Side-chain requirements of a nanobody against SH3 and cysteine-rich domain-containing protein 3-like

The target is SH3 and cysteine-rich domain-containing protein 3-like from jawed vertebrates (Gnathostomata), represented by a sequence that may be a single domain of it. The binder is a nanobody, and both chains are numbered sequentially as shown, without an antibody numbering scheme. Every structure and binding outcome described here is computed rather than measured.

Target sequence: GPQCSSPPPLFRQGKIGEKIGYFPPNFIIRVRAGERVHKVTRSFVGNREIGQITLKKDQIVVQKGEEVNGYVKVYTGRKVGLFPVGFLQEI

Starting nanobody: QVQLQESGGGLVQAGGSLRLSCAASGRTFSIEVTAWFRQTPGKEREFVAAILSSGDVTLYADSVKGRLTISRGNAKNTVSLQMNVLKPDDTAVYYCAASSRLRLKRMDYWGQGTQVTVSS

Backbone model:
């Protein structure tokens, strides 16, 4: 929100912004059998016109399908898009 | 070292609910991820659900389809698995596992397991 007192613009309620002992989960990720799960190791701003997704370091994603030309389709629990495979580490 | 102890298993009819708990003791500050796995005789252990130490991310096997909820428990160093609308196929030994690194394969610590049996 505005920088002063700021109604928080879009946060889930609660003061989720503090990691205090109770957190409603923000990211529920379904994983199908055989799918690989990764952590993003490096932030990347994707070009939406060619189907790429913007993700930040430390986000968790599920790999959907195989790598093609250094990119792989990933699923964040909400969105799908292409992401550099070199910026992922399987967990 | 970390020790894990599951509780809450038992016999329940199809459609029923159970709540499993995993209590961790020892050097618990180092845990990055806690997860539940399950195993039926003659089959490989399968992933059920995980919660990261940040608390912001939970993962679920698609096979449980929103019937199971992993959360931090009320007691310190506990993780719960609420299991609703149970089916006979959910019958298994459920294991709590934890790792000091963010990974879901080759977890560092394992409990001894708790039996869940779902009768029709």
């Amino acid at each position: 929100g505005p920088q002063c007192s700021s109604p928080p613009p879009l946060f889930r309620q609660g003061k989720i912004g503090e990691k205090i002992g109770y957190f409603p989960p923000n990211f529920i990720i379904r994983v199908r059998a055989g799918e690989r799960v990764h952590k993003v190791t490096r932030s990347f701003v994707g070009n939406r016109e060619i189907g790429q997704i913007t993700l930040k370091k430390d986000q968790i994603v599920v790999q959907k399908g195989e790598e093609v030309n250094g990119y792989v389709k990933v699923y964040t629990g909400r969105k799908v898009g292409l992401f550099p495979v070199g910026f992922l580490q399987e967990i | 070292q970390v020790q894990l102890q599951e509780s809450g298993g038992g016999l329940v009819q199809a459609g029923g609910s159970l709540r499993l708990s995993c209590a961790a003791s020892g050097r618990t500050f180092s845990i990055e991820v806690t997860a539940w796995f399950r195993q039926t005789p003659g089959k490989e252990r399968e992933f059920v659900a995980a919660i990261l130490s940040s608390g912001d991310v939970t993962l679920y096997a698609d096979s449980v389809k929103g019937r199971l909820t992993i959360s931090r428990g009320n007691a310190k160093n506990t993780v719960s698995l609420q299991m609703n609308v149970l089916k006979p196929d959910d019958t298994a030994v459920y294991y709590c596992a934890a790792s000091s690194r963010l990974r879901l394969k080759r977890m560092d610590y394992w409990g001894q397991g708790t039996q869940v049996t779902v009768s029709s």

The site centres on the target strand from F27 to V31, with the hydrophobic V37, I60 and I91 and the charged K39 and E90 nearby. Binder residues D56 and T58 in CDR2, and Y60 and D62 in the framework, form backbone hydrogen bonds along this strand, while CDR3 meets target K39, E90 and I91. Each candidate is made from and compared with the template, the best design so far, which is initially the starting nanobody.

1. The first candidate combines S54N in CDR2 with L104P in CDR3. Binder S54 has no stable contact with the target, and L104 only grazes target I91. The sequence containing both mutations is predicted to bind far more loosely, and the template is kept. No reliable binding pose emerges. Proline restricts the backbone and could distort CDR3, but its effect cannot be separated from that of S54N.

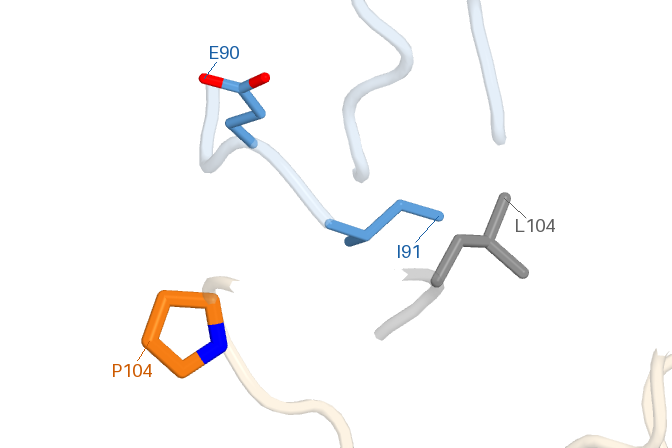
L104P near target E90 and I91, with the candidate laid onto the template's pose (old side chain gray, new side chain orange, target residues blue). Each close-up shows one of several predicted models, with close polar atoms joined by dashes; the description keeps to bonds found in a majority of the models.

2. L104P is next paired with D56E in CDR2. Binder L104 lies lightly against target I91, and D56 forms a backbone hydrogen bond with target F27. According to the prediction, the pair makes the binder much worse at holding the target. Again the complex cannot be modelled with confidence. The shared proline is a natural suspect, although neither candidate tests it alone.

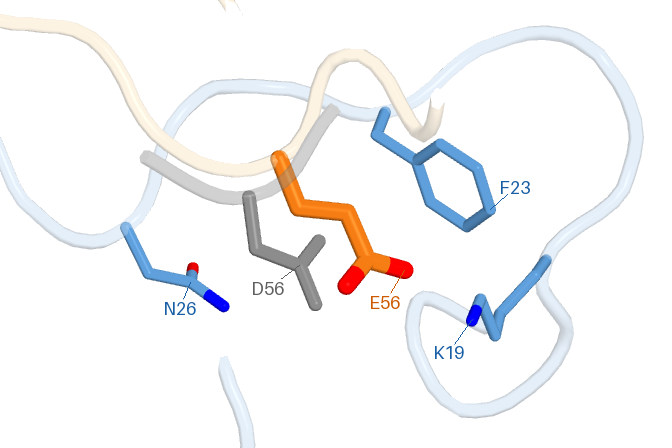
D56E near target K19, F23 and N26, with the candidate laid onto the template's pose.

3. L102F places an aromatic ring in CDR3, where leucine rests against target K39 and I91. Its computed effect is a large drop in affinity. The binder no longer has a well-defined position on the target. Since both residues are hydrophobic, the likely difficulty is shape: a broad, rigid ring may not fit where a branched aliphatic chain does.

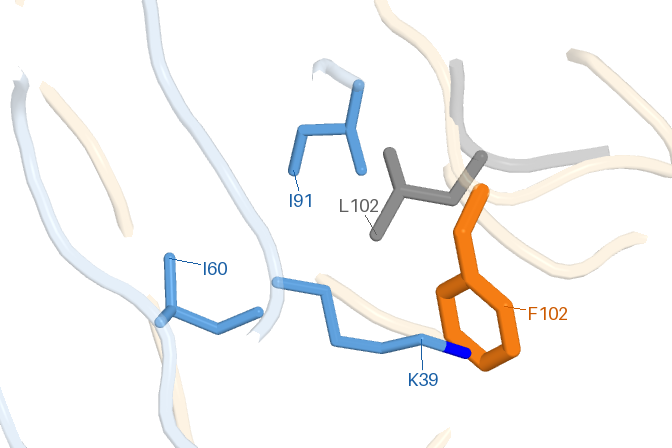
L102F with target K39, I60 and I91.

4. V57I enlarges a CDR2 residue that packs against target F27 and I60, while L102G removes the CDR3 side chain that meets target K39 and I91. This sequence is predicted to bind much more loosely, and it yields no dependable pose. Glycine would give up the leucine's packing and loosen the loop, and isoleucine might crowd its neighbours, so either mutation could contribute.

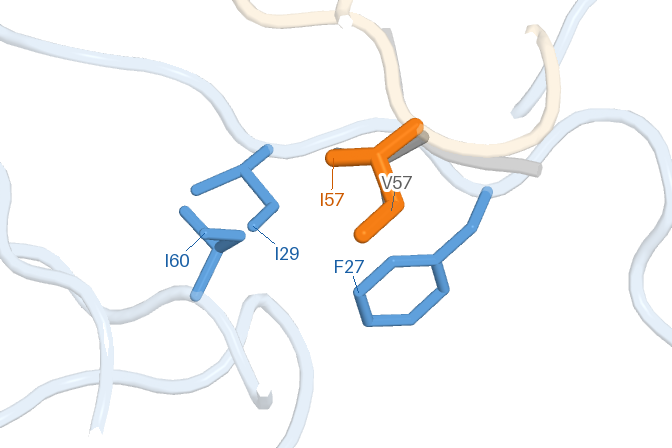
V57I with target F27, I29 and I60.

5. This candidate carries L59M and R103V. In CDR2, L59 covers target I29, V31 and V37, and in CDR3, R103 leans on target I91. The prediction has the binder holding the target far less well, with no trustworthy arrangement of the two chains. Flexible methionine may fill the hydrophobic patch less snugly, or valine may be too short to replace the arginine's stem. The pair does not distinguish these possibilities.

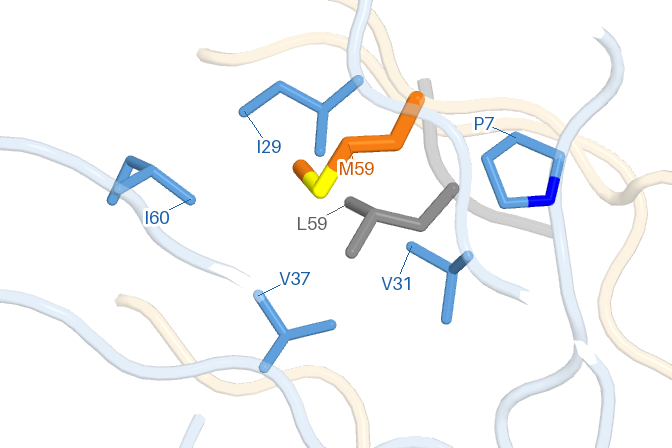
L59M with target P7, I29, V31, V37 and I60.

6. L104I moves the branch point of the CDR3 leucine that brushes target I91. The mutation lowers predicted affinity, so the starting nanobody remains the template. The pose shifts, and I104 makes only glancing contact with target V37 and I91. Size and hydrophobicity are conserved, which suggests that branching next to the backbone suits this loop less well.

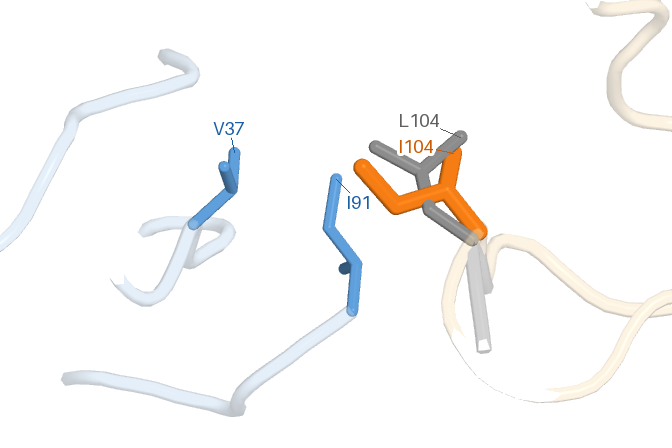
L104I near target V37 and I91, with the template laid onto the new pose.

7. S53W and S54K replace adjacent CDR2 serines, neither of which has a persistent target contact. The sequence containing them is predicted to bind more tightly and becomes the template. In the altered pose, W53 just reaches target R12, and K54 has no lasting partner. These sparse contacts do not explain the gain. An indirect effect on how the loop sits is possible, and neither mutation can take the credit alone.

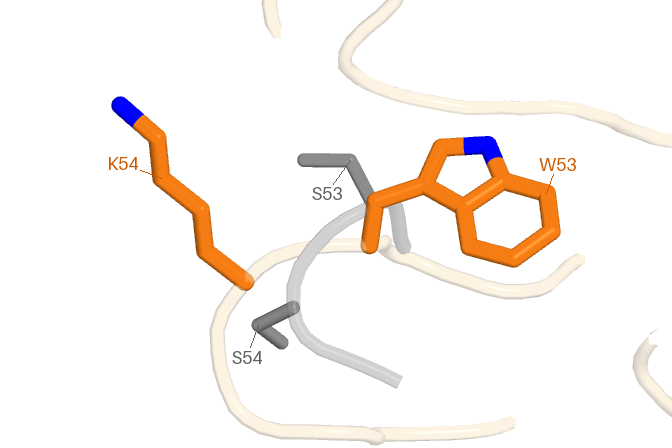
S53W and S54K, with the previous template laid onto the new pose and no target residue close enough to be drawn.

8. G55R in CDR2 is combined with L104D in CDR3. In the new template, G55 skims target F27 and L104 packs against target V37. According to the prediction, these mutations leave the binder far worse at holding the target, and they are dropped. No convincing pose is found. A carboxylate beside V37 would probably lose water without gaining a partner, although the bulky arginine may also contribute.

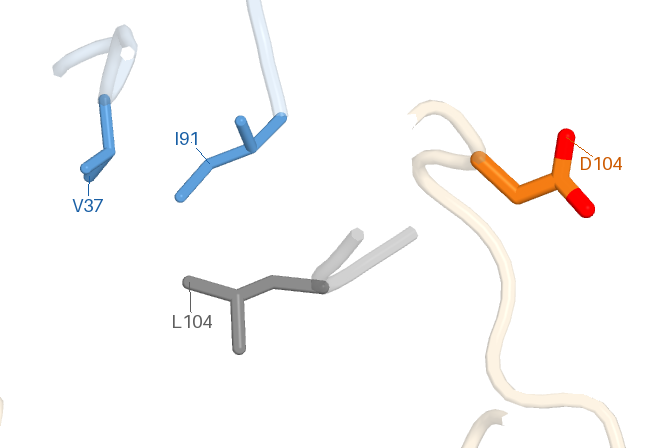
L104D near target V37 and I91, with the candidate laid onto the template's pose.

9. V57I now appears alone, at a CDR2 valine that contacts target I60 in this template. Modelled affinity falls, and valine stays. The pose shifts, with I57 packing against both target F27 and I60. An added contact therefore need not mean better binding. The extra carbon may displace a segment whose backbone has to stay aligned with the target strand.

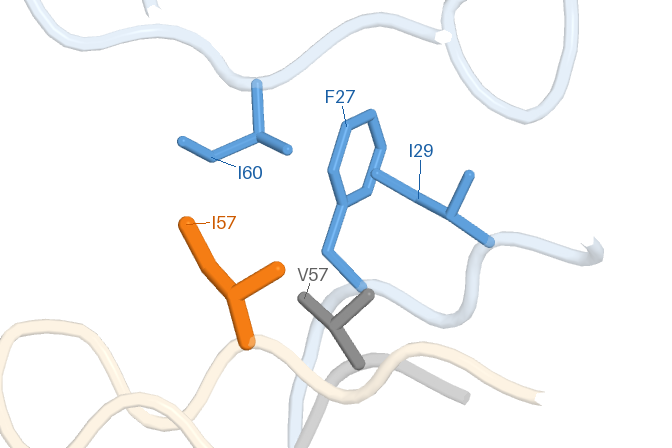
V57I with target F27, I29 and I60.

10. G55S alters the CDR2 glycine that lightly touches target F27, and L102W the CDR3 leucine resting on target I91. The resulting sequence is expected to bind far more loosely, and its placement on the target is uncertain. The result resembles that of L102F and is consistent with too little room for a ring at position 102, though a contribution from serine cannot be excluded.

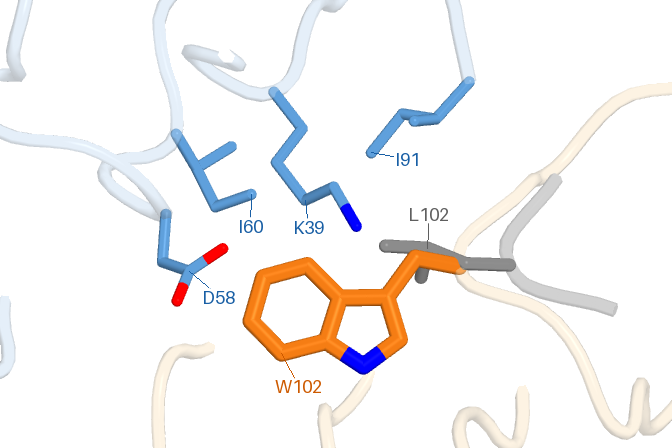
L102W with target K39, D58, I60 and I91.

11. K105R exchanges one positive side chain for another in CDR3, where lysine forms a salt bridge with target E90. In the prediction, the binder is about as good at holding the target as before, and the template is unchanged. The pose moves, but R105 keeps the bridge to E90. Charge appears to matter more here than the group that carries it.

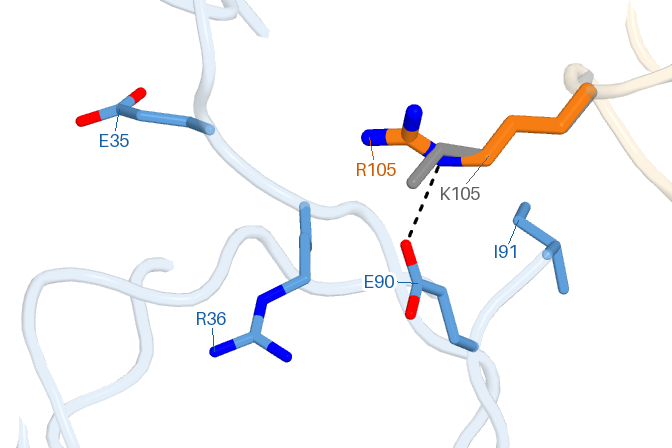
K105R near target E35, R36, E90 and I91, with the template laid onto the new pose.

12. G55L adds an aliphatic side chain in CDR2, where glycine has only marginal contact with target F27. The mutation raises computed affinity and joins W53 and K54 in the template. The binder shifts, and L55 packs against target I60. The gain plausibly comes from covering more of this hydrophobic residue, from a position that previously had no side chain to offer.

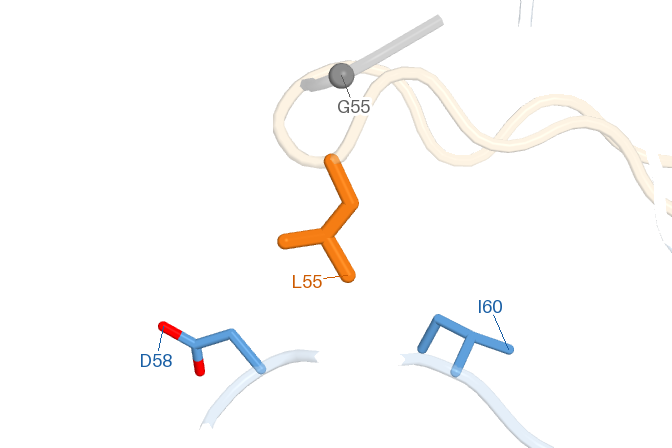
G55L near target D58 and I60, with the previous template laid onto the new pose.

13. L59Y replaces the CDR2 leucine that now sits against target I29. The tyrosine-containing sequence is predicted to bind much more loosely and is set aside. It has no reliable pose. Position 59 lies between binder T58 and Y60, which pair with the target backbone, so a larger ring with a polar tip might pry the strands apart.

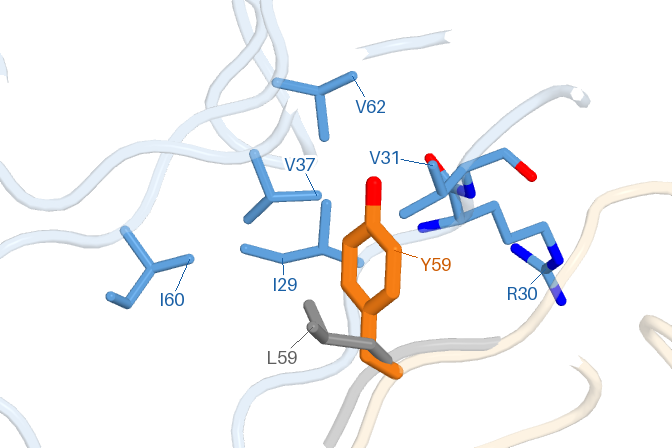
L59Y near target I29, R30, V31, V37, I60 and V62, with the candidate laid onto the template's pose.

14. L52F changes a CDR2 leucine that packs against target I60. According to the prediction, it makes the binder far worse at holding the target. In a shifted pose, F52 reaches target I60 and I91, and binder L59 gains contact with target V37. However, binder V57, L102 and L104 lose their packing against target I60, I91 and V37, respectively. The ring seems to act as a wedge, making its own contacts at the expense of others in both loops.

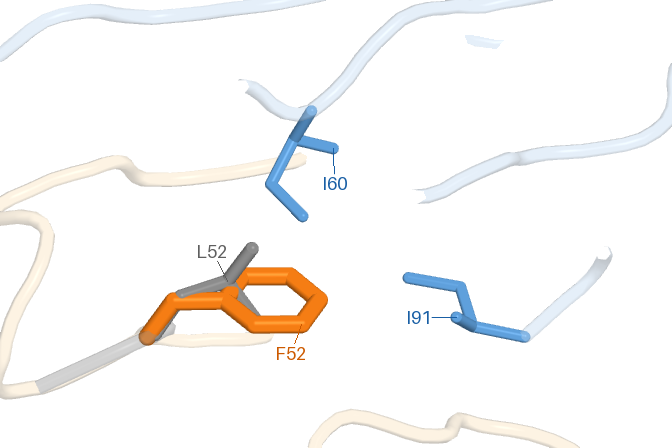
L52F near target I60 and I91, with the template laid onto the new pose.

15. L52E puts a negative charge in place of the same leucine beside target I60. Predicted affinity drops sharply, and leucine is retained. The chains find no well-supported arrangement, probably because glutamate is costly to bury against a nonpolar surface. Together with L52F, this suggests that position 52 needs both hydrophobicity and moderate size.

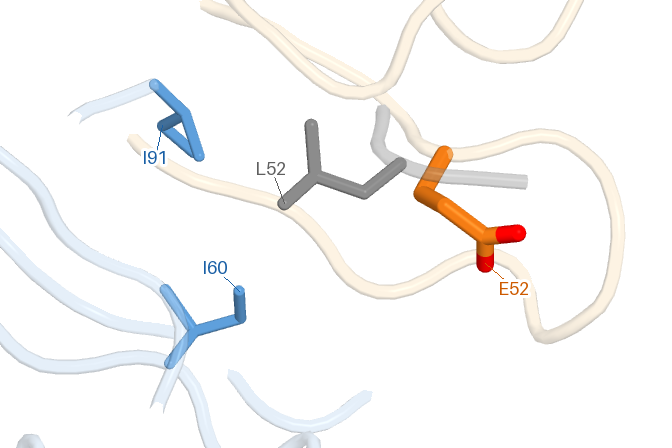
L52E near target I60 and I91, with the candidate laid onto the template's pose.

16. L55Q introduces a neutral amide where the CDR2 leucine lies on target I60. The sequence containing it is predicted to bind more tightly and becomes the template. Q55 still packs against I60, and as the pose adjusts, binder L59 picks up target V37 and framework R72 meets target P9. Glutamine may preserve the packing through its carbon stem while presenting a tip better suited to water. The benefit could also come from the contacts gained elsewhere.

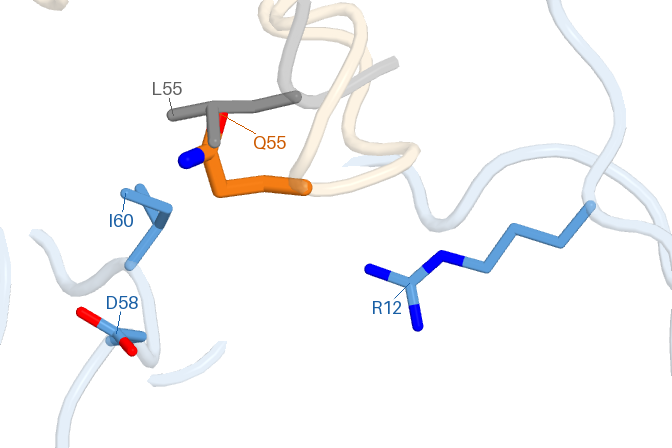
L55Q with target R12, D58 and I60.

17. D56G is combined with K105R. In CDR2, D56 packs against target N26 and bonds to the backbone of target F27, while K105 in CDR3 pairs with target E90. The prediction makes the binder neither clearly better nor worse at holding the target, so neither mutation is kept. The pose shifts, and G56 only brushes target P25, N26 and F27. R105 adds packing to its salt bridge with E90, and binder L59 gains target V31. These gains may offset the loss at position 56.

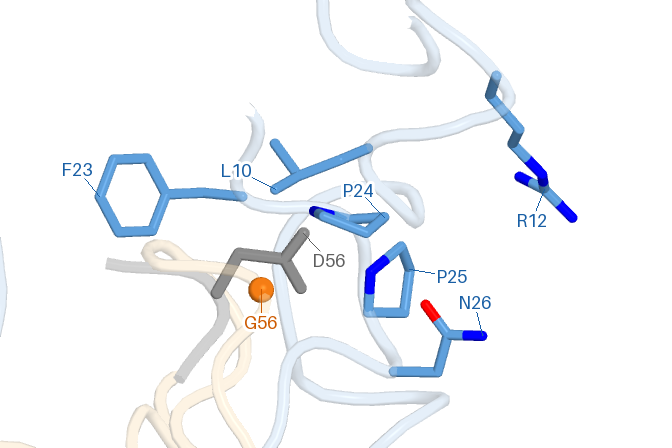
D56G with target L10, R12, F23, P24, P25 and N26.

18. K105R is tested alone on the Q55 template, where the lysine still bridges to target E90. It leaves computed affinity about the same and is not adopted. R105 both packs against E90 and retains the salt bridge, while the shifted pose loses the contact between binder R72 and target P9. As in candidate 11, either positive residue appears adequate.

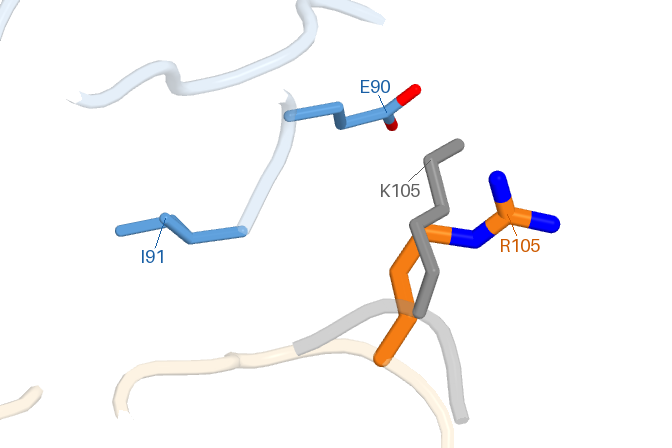
K105R with target E90 and I91.

19. T58L replaces a CDR2 threonine that hydrogen-bonds to target N26 and pairs with the backbone of target F27 and I29. The sequence is predicted to bind with roughly unchanged tightness, and the template stands. L58 keeps the backbone bonds and trades the bond to N26 for packing against target N26 and I28. With the change in pose, binder L59 loses target V37 and binder R72 loses target P9. The tolerance probably reflects how much of this position's role belongs to its backbone.

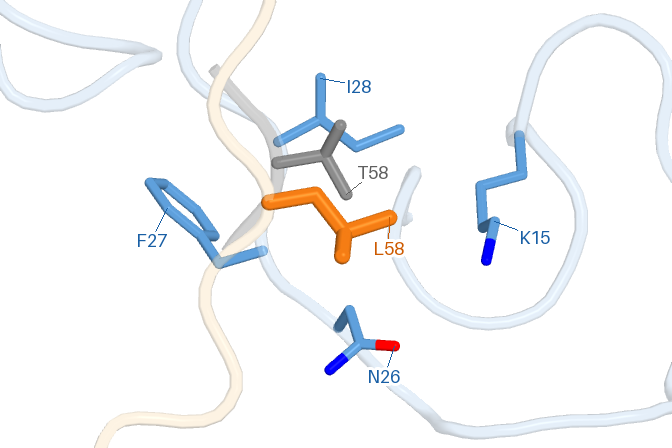
T58L with target K15, N26, F27 and I28.

The best design overall is candidate 16, which differs from the start by S53W, S54K and G55Q, the last reached by way of leucine. It is predicted to bind far better than the starting nanobody, and its interface is modelled with confidence.

Final nanobody: QVQLQESGGGLVQAGGSLRLSCAASGRTFSIEVTAWFRQTPGKEREFVAAILWKQDVTLYADSVKGRLTISRGNAKNTVSLQMNVLKPDDTAVYYCAASSRLRLKRMDYWGQGTQVTVSS

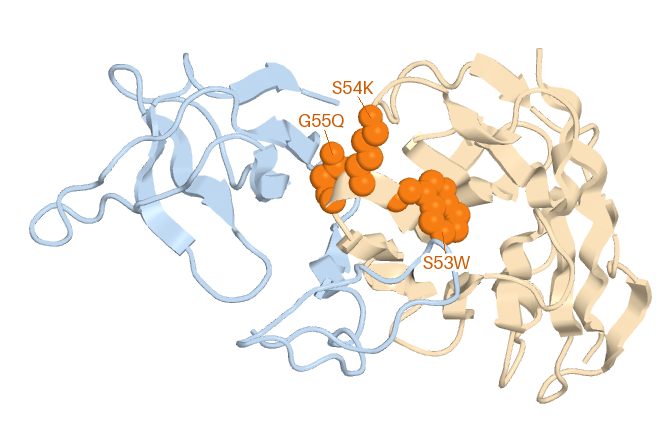
The whole final complex, with the target in pale blue, the binder in pale orange and the side chains that differ from the start as orange spheres.

The predictions favor a binder that pairs its backbone with target F27, I29 and V31 through positions 56, 58, 60 and 62. Side chains supplement this pairing: binder D56 and T58 contact target N26, Y60 lies on target I28, and D62 forms a salt bridge with target R30 and packs against target R32. Position 58 accepts leucine about as well as threonine. Beyond the strand, framework R72 rests on target P9 and L10.

For the hydrophobic surface, the predictions favor aliphatic side chains of closely matched size. Binder L52 and V57 cover target I60, L59 covers target I29 and V37, and L102 and L104 join R103 around target I91. Position 55 benefits from a side chain that reaches target I60, with glutamine preferred to leucine and leucine to glycine. W53 and K54 are favored as a pair, for reasons the contacts leave open, and either lysine or arginine at 105 serves target E90.

The mutations to avoid, on these predictions, are aromatic rings at binder positions 52, 59 and 102, a negative charge at 52, and isoleucine at 57 or 104. Proline and aspartate at 104 are also suspect, although they appear only alongside other mutations.